# Exploring a minibinder's interface with PtsN

The target was the PTS IIA-like nitrogen-regulatory protein PtsN from Sebaldella.

Target sequence: MKISDFLDENRIILDLRAKTKEELLNEMGETFKKTGVVDDSGYARFIEKLNNREETCSTGFQDGVAIPHMKARAVKKISLAFGISKEGIDFDALDKKPSKIFIMIAAPKENPNEYLNLLAKVSEIFLDENNIKKVMEVKTKEELYEILDKYEA

Starting binder sequence: SESEEKVRRLKEKVEAAKKMAEDLEENGASPEELKKAAKLFKELRELIREVYYELASSDDPRDKKLAREVARYFREISILIDFVASLAEN

Computed backbone of the complex, before any changes:
Amino acid sequence: MKISDFLDENRIILDLRAKTKEELLNEMGETFKKTGVVDDSGYARFIEKLNNREETCSTGFQDGVAIPHMKARAVKKISLAFGISKEGIDFDALDKKPSKIFIMIAAPKENPNEYLNLLAKVSEIFLDENNIKKVMEVKTKEELYEILDKYEA
Amino acid sequence: SESEEKVRRLKEKVEAAKKMAEDLEENGASPEELKKAAKLFKELRELIREVYYELASSDDPRDKKLAREVARYFREISILIDFVASLAEN
Repeated sequence: MKISDFLDENRIILDLRAKTKEELLNEMGETFKKTGVVDDSGYARFIEKLNNREETCSTGFQDGVAIPHMKARAVKKISLAFGISKEGIDFDALDKKPSKIFIMIAAPKENPNEYLNLLAKVSEIFLDENNIKKVMEVKTKEELYEILDKYEA
Repeated sequence: SESEEKVRRLKEKVEAAKKMAEDLEENGASPEELKKAAKLFKELRELIREVYYELASSDDPRDKKLAREVARYFREISILIDFVASLAEN
């Protein structure tokens, strides 16, 4: 199963407007509601779970990569969202540098192994500095898919 | 070297944490056992973070290469913490 199979094009934002961590989580989180992965009735709980997970330990890693993730009953199927911030956002990252590439993972409470396997694979892909550089240079969603289509979960 | 030995010990601790998490899932664990494991893993995560900053601040290219390996362990332990938390939520 390709990583891109989890990423609806309408959950890709190549120029994030968010300036803060809170704004980032809201802007990317909303894409799951917009694409029907989270219904209006469950959205408040979904956002609460997302913020609670981030609060326990920052998901900002090294080299400008952050991987916000959460599980909630409100999530209908395991799904990805993708965002790029050219200016960078203070995400309390491991290396103390601004985060610019955001891969958000939302999952239902069931099947924890599938969720954790996807999380581990996404993390592994973005340990590679060449991938980070290529992703920062994409100008279209198609270019992003071309990079991600090389990887399977 | 002293840096290499320190990183090797971190790797061993992360592998032990992974084994512990697998055992907790396989054998069934009480909420209290899961909470204790999460606390232990969070302590290990802070140790990994400290070693990362020590190595990343070095001018030695070998230490910088080791820092990248330690950053991987930081991600791995973070995933294990999420795993144990997921088991507790049932």

All structures and binding outcomes here are computed predictions, with no affinity measurements behind them.

## Tyr52 to Glu and Asp82 to Ser

The binder's Tyr52, on helix 2, rested against the target's Leu94 and Asp95. Its Asp82, on helix 3, formed a salt bridge with target Arg53 and a hydrogen bond with His69. With both swapped, the variant was predicted to bind far more weakly than the starting design, which remained the working design. No reliable docked arrangement emerged. Losing an aromatic surface and a charge pair together could explain this, but their effects could not be separated.

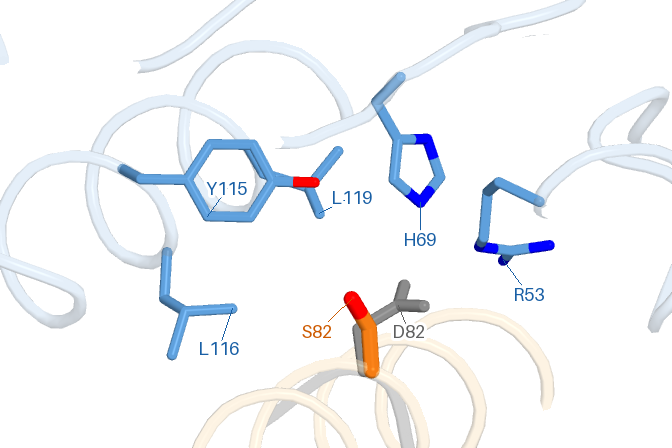
Asp82 to Ser, with the variant overlaid on the earlier pose, showing the old side chain in gray, the new one in orange and target residues including Arg53 and His69 in blue. Each close-up shows one of several predicted models, with close polar atoms joined by dashes; only those that persist from model to model count as bonds in the text.

## Lys42 to Leu

Lys42, on the binder's helix 2, had no lasting contact with the target. Leucine here was predicted to boost binding greatly, and the variant became the working design. Leu42 settled against target Cys57, a small, fairly nonpolar residue that probably suited it better than a charged lysine. Elsewhere, binder Arg45 and Arg75 gained hydrogen bonds to the backbone of target Ser58 and Phe126, respectively, and binder Arg49 met target Leu94.

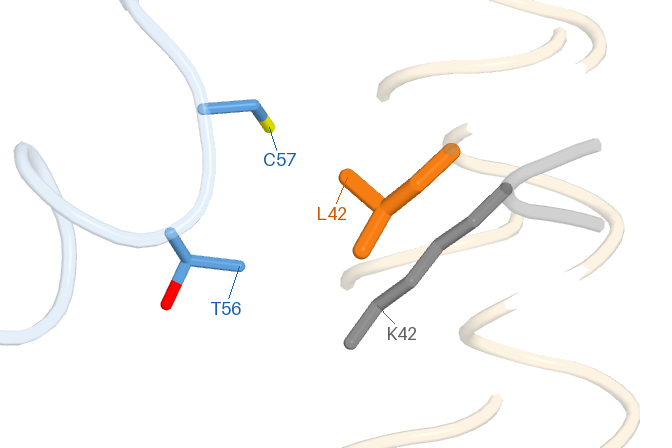
Lys42 to Leu beside target Thr56 and Cys57.

## Arg49 to Asp

On helix 2, the binder's Arg49 hydrogen-bonded to the backbone of target Asp92 and Ala93, paired with Asp92's charge and touched Leu94. The variant was predicted to bind worse and was dropped. Asp49 still touched Leu94 and found a salt bridge with target Lys96, but that apparently did not make up for the lost bonds. Aspartate cannot donate side-chain hydrogen bonds to backbone carbonyls as arginine can.

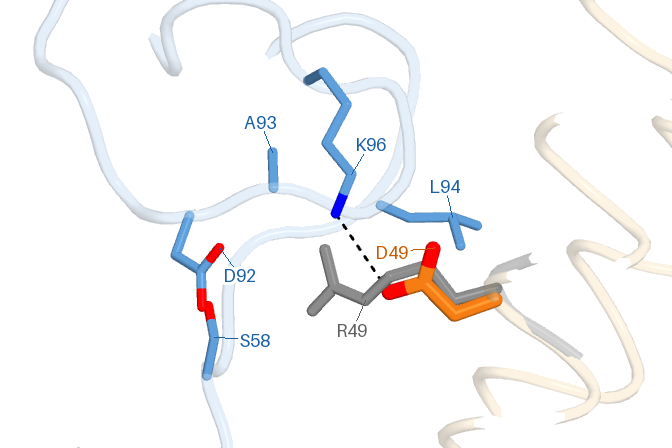
Arg49 to Asp near target Asp92, Ala93, Leu94 and Lys96.

## Glu89 to Met

Near the end of helix 3, the binder's Glu89 formed a salt bridge with target Lys71. Methionine was predicted to diminish binding, so glutamate stayed. Met89 only grazed target Lys109, and a neutral side chain presumably had little to offer these positively charged neighbors.

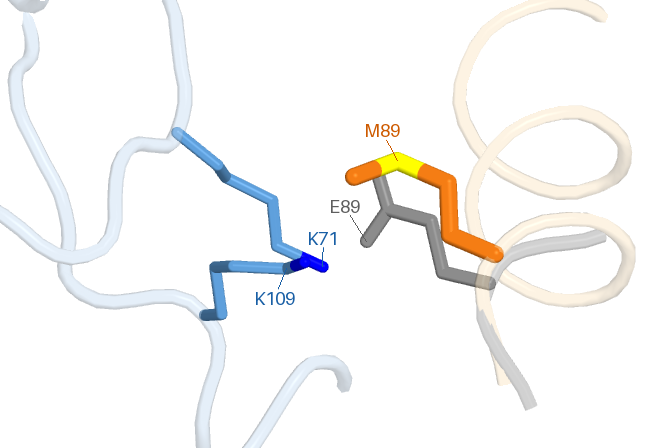
Glu89 to Met with target Lys71 and Lys109.

## Glu89 to Asp

This swap shortened the same binder residue, the partner of target Lys71. It was predicted to be tolerated, with no clear gain, and the working design kept Glu89. Asp89 formed salt bridges with both Lys71 and Lys109 of the target. Together with the methionine result, this suggested that negative charge mattered more than length here.

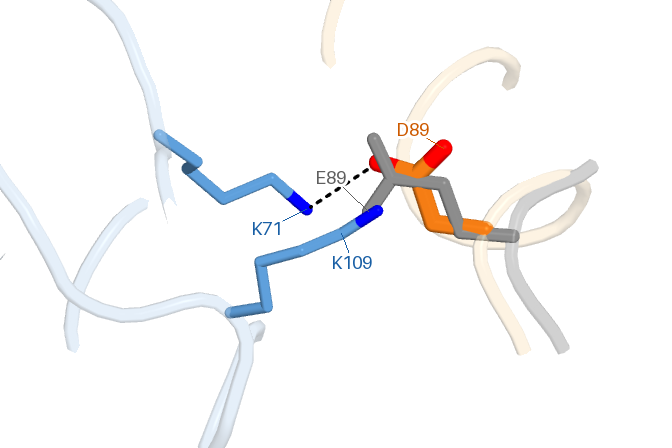
Glu89 to Asp with target Lys71 and Lys109.

## Tyr53 to Asn and Ile79 to Leu

The binder's Tyr53, on helix 2, lay against target Lys96, while Ile79, on helix 3, touched target Ala120. This variant was predicted to bind more tightly, and both swaps entered the working design. Asn53 hydrogen-bonded to the backbone of target Leu94, and Leu79 reached Leu119 as well as Ala120. A compact polar group may have suited the loop, and leucine the nonpolar helix face, but neither swap could be credited alone.

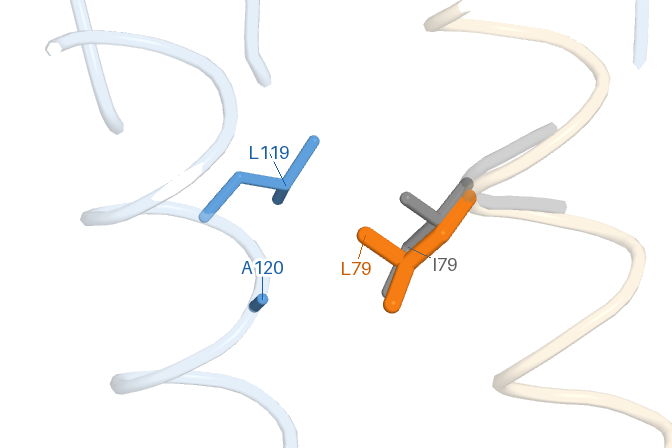
Ile79 to Leu against target Leu119 and Ala120.

## Glu26 to Lys

Glu26 sat on the binder's helix 1, without a stable target contact. Reversing its charge was predicted to leave binding essentially unchanged, and the swap was not kept. Lys26 also stayed clear of the target, which probably explained the indifference. A salt bridge appeared between binder Arg68 and target Glu129, with no evident benefit.

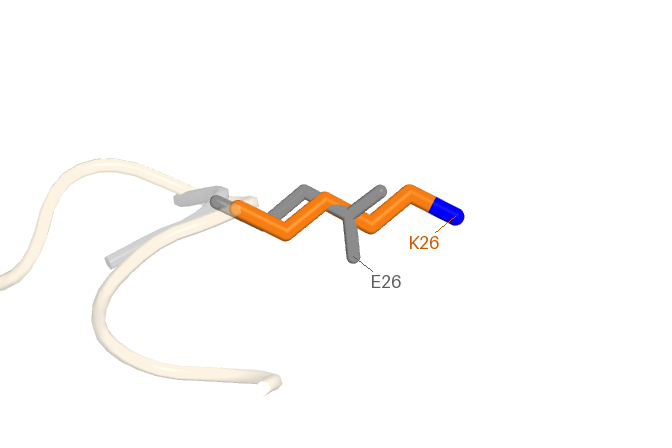
Glu26 to Lys, with no target residue near enough to draw.

## Arg45 to Leu and Ser78 to Phe

The binder's Arg45, on helix 2, leaned on target Cys57 and bonded to the Ser58 backbone. Ser78, on helix 3, touched target Phe61. The pair of swaps was predicted to destabilize the complex severely and was discarded. The binder docked differently, with Leu45 on Phe61 and Phe78 among target Phe61, Ile67, Leu119 and Ser123. The bulky ring may not have fitted the original arrangement, though losing arginine's hydrogen bond could also have contributed.

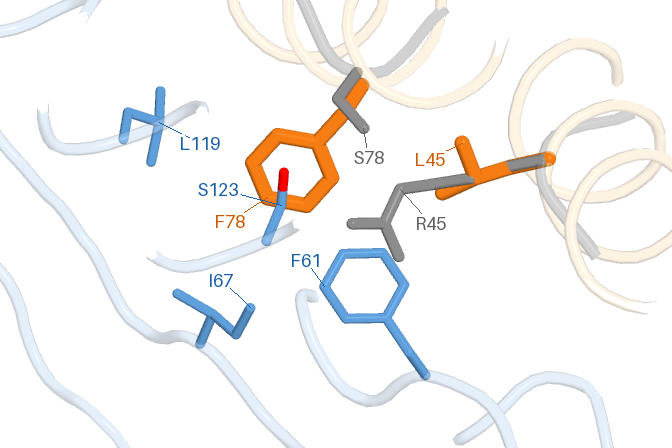
Ser78 to Phe and Arg45 to Leu near target Phe61, Ile67, Leu119 and Ser123, with the old binder overlaid on the new pose.

## Leu79 to Met and Ile81 to Val

On the binder's helix 3, Leu79 contacted target Leu119 and Ala120, and Ile81 contacted target Cys57. Weaker binding was predicted for the variant, so neither swap was kept. Met79 extended to target Leu116 as well, whereas the smaller Val81 only brushed Thr56 and Cys57. Looser packing at Cys57 or methionine's flexibility might have been responsible.

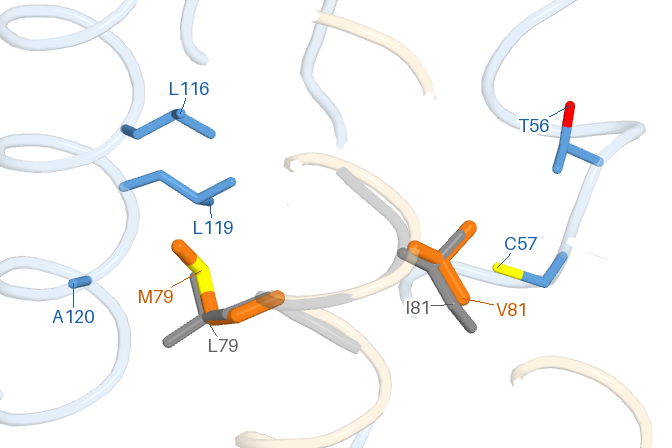
Leu79 to Met and Ile81 to Val with target Thr56, Cys57, Leu116, Leu119 and Ala120.

## Arg75 to Pro

From within helix 3, the binder's Arg75 lay against target Phe61 and Leu127 and hydrogen-bonded to Gln62, Ser123 and the backbone of Ser123 and Phe126. Proline was predicted to be highly damaging and was rejected. Pro75 touched Phe61, Ser123 and Leu127 without those bonds, and binder Arg72 lost contact with Leu127. Proline lacks the backbone amide hydrogen that a helix relies on, so it may have distorted helix 3.

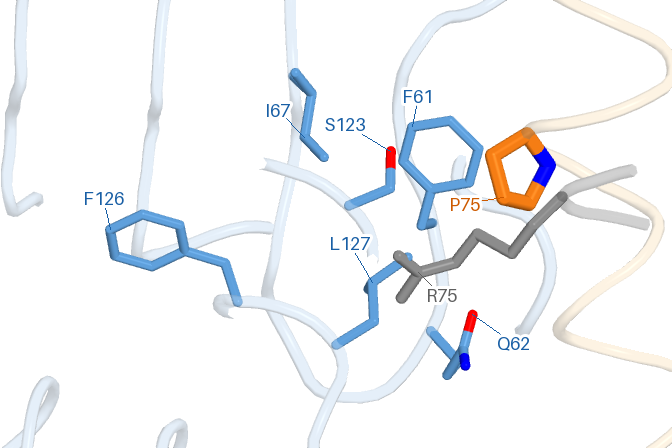
Arg75 to Pro among target Phe61, Gln62, Ser123, Phe126 and Leu127.

## Arg45 to Met and Leu79 to Ile

The binder's Arg45 engaged target Cys57 and the Ser58 backbone, while Leu79 covered target Leu119 and Ala120. This combination was predicted to bind worse, leaving the working design as it was. Met45 retained Cys57 but lost the hydrogen bond, Ile79 touched the same residues as leucine, and binder Ser78 gained a hydrogen bond to target Arg53. The missing backbone bond was a plausible cost, as was isoleucine's different shape.

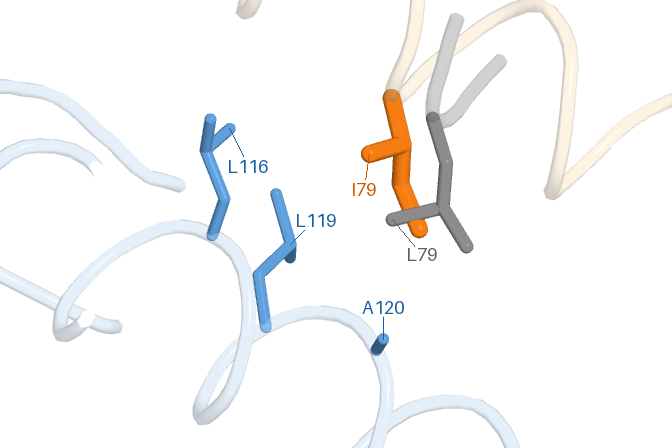
Leu79 to Ile beside target Leu116, Leu119 and Ala120.

## Arg75 to Lys

This swap returned to the binder arginine that touched target Phe61 and Leu127 and bonded to Gln62, Ser123 and Phe126. Binding was predicted to stay about the same, and Arg75 remained. Lys75 rested on Ser123 and Leu127 without the hydrogen bonds, and binder Arg72 again left Leu127. Those losses alone were therefore unlikely to explain proline's effect.

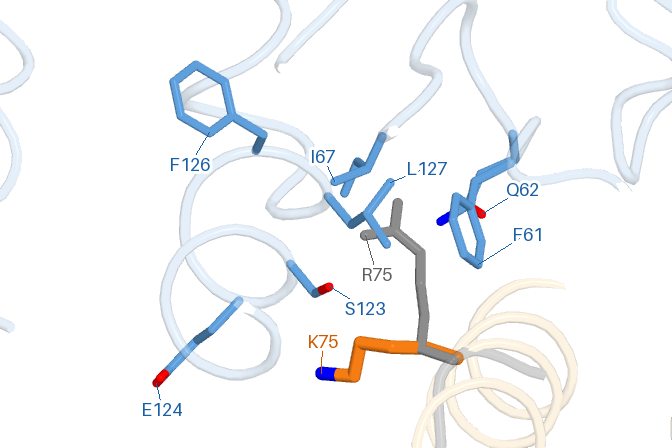
Arg75 to Lys near target Phe61, Gln62, Ser123, Phe126 and Leu127.

## Arg75 to Met

Methionine replaced the same binder arginine, with its polar links to target Gln62, Ser123 and Phe126. This was predicted to be tolerated too, without displacing the working design. Met75 lay on Ser123 and Leu127, while binder Arg68 gained bonds to target Asp63 and the Leu127 backbone. A long, helix-compatible side chain seemed sufficient at position 75, even without a charge.

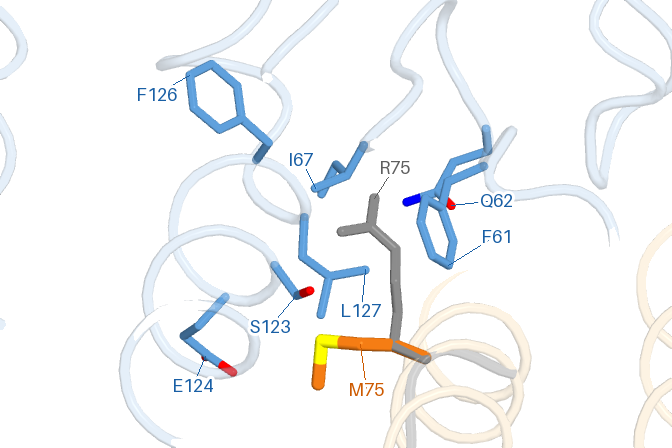
Arg75 to Met near target Phe61, Gln62, Ser123, Phe126 and Leu127.

## Arg45 to Gly and Tyr52 to Leu

On helix 2, the binder's Arg45 held target Cys57 and Ser58, and Tyr52 lay over target Leu94 and Asp95. The variant was predicted to bind far worse and was set aside. Its position on the target could not be modelled with confidence. Glycine removed a side chain and may have loosened the helix, while leucine offered less surface than tyrosine; either could have mattered.

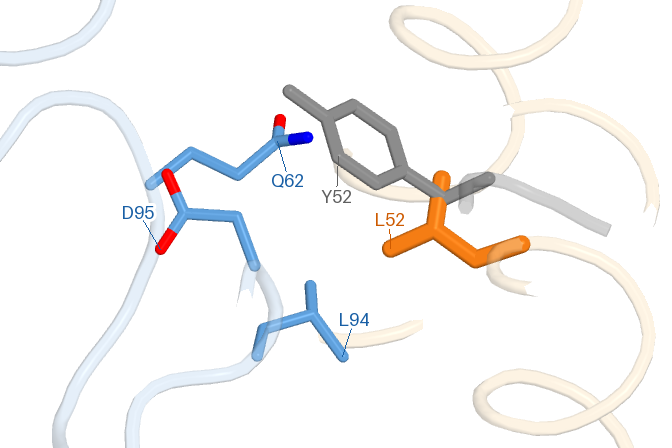
Tyr52 to Leu with target Gln62, Leu94 and Asp95.

## Arg72 to Leu

The binder's Arg72, on helix 3, touched target Leu127. No appreciable change in binding was predicted with leucine, and the swap was not carried forward. Leu72 touched the same residue, suggesting that the nonpolar stem of arginine had been supplying this contact.

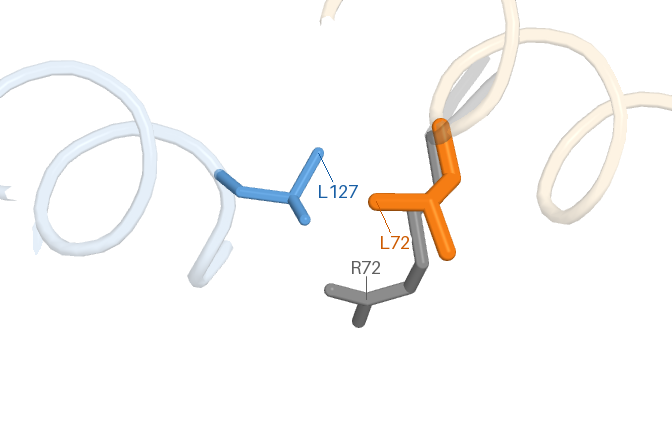
Arg72 to Leu next to target Leu127.

## Ile81 to Pro and Ser86 to Glu

Along the binder's helix 3, Ile81 met target Cys57 and Ser86 hydrogen-bonded to target Lys71. Together, the swaps were predicted to diminish binding sharply, and both were dropped. Glu86 formed a salt bridge with Lys71 and touched target Pro112, but Pro81 made only glancing contact with Thr56 and Cys57. Further back, binder Arg75 lost its bonds to Ser123 and Arg72 left Leu127. That pattern fitted a helix disturbed by proline, although glutamate's own effect remained unknown.

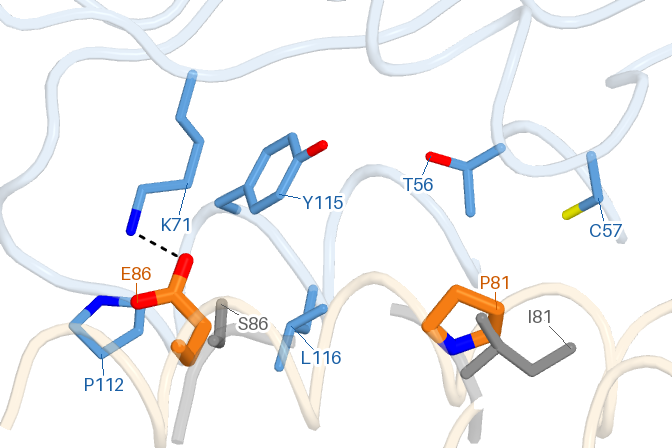
Ser86 to Glu and Ile81 to Pro with target residues including Thr56, Cys57, Lys71 and Pro112.

## Asn53 to Leu and Phe74 to Trp

The binder's Asn53 bonded to the backbone of target Leu94, and Phe74, on helix 3, contacted target Phe61 and Leu94. The variant was predicted to bind more weakly and was not adopted. Leu53 lay against target Asp95 and Lys96 without the hydrogen bond, Trp74 kept phenylalanine's partners, and binder Arg72 lost Leu127. Leucine may have been a poor match for charged neighbors, or tryptophan too large.

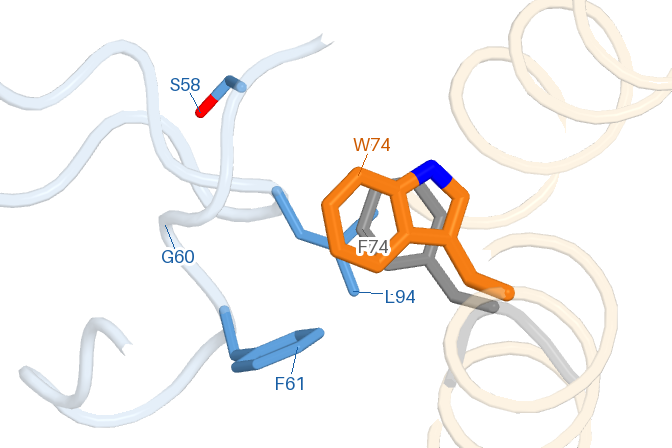
Phe74 to Trp among target Ser58, Gly60, Phe61 and Leu94.

## The final design

The best design overall carried Lys42 to Leu, Tyr53 to Asn and Ile79 to Leu. It was predicted to bind far more tightly than the starting design, with a confidently modelled interface.

Final binder sequence: SESEEKVRRLKEKVEAAKKMAEDLEENGASPEELKKAAKLFLELRELIREVYNELASSDDPRDKKLAREVARYFREISLLIDFVASLAEN

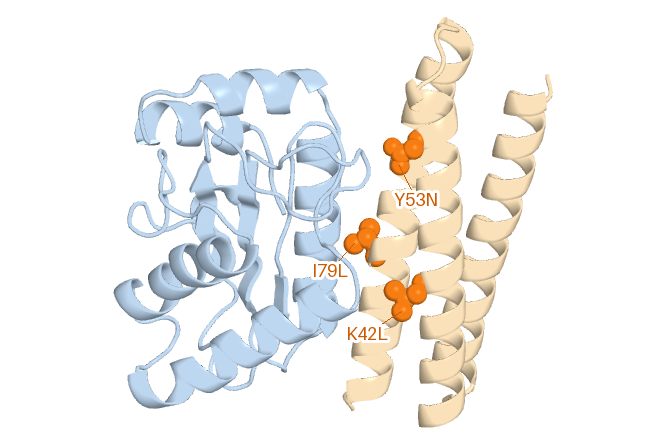
The whole final complex, with the target in pale blue, the binder in pale orange and side chains that differ from the start as orange spheres.

## What PtsN wants from a binder

The predictions favored nonpolar cover for target Cys57, most clearly from binder Leu42, with Ile81 alongside. They also favored keeping Phe74 against target Phe61 and Leu94, Tyr52 over Leu94 and Asp95, a small Ser78 beside Phe61, and Leu79 on Leu119 and Ala120. Apart from Leu42, these preferences rested on paired swaps and were less certain.

Among polar contacts, the predictions favored binder Arg49 at the target's Asp92 and Ala93, and an acidic residue at binder position 89 facing target Lys71. Paired swaps gave more tentative support to the backbone hydrogen bonds from binder Arg45 and Asn53, and to binder Asp82 at target Arg53 and His69. Near target Leu127, charge seemed optional: binder position 75 accepted arginine, lysine or methionine, and position 72 arginine or leucine.

The predictions argued against proline within helix 3, an acid at position 49 and removing the charge at position 89, and more cautiously against extra bulk at positions 74 and 78. Additional contacts did not by themselves mean better predicted binding, particularly when the helix or the docking arrangement appeared disturbed.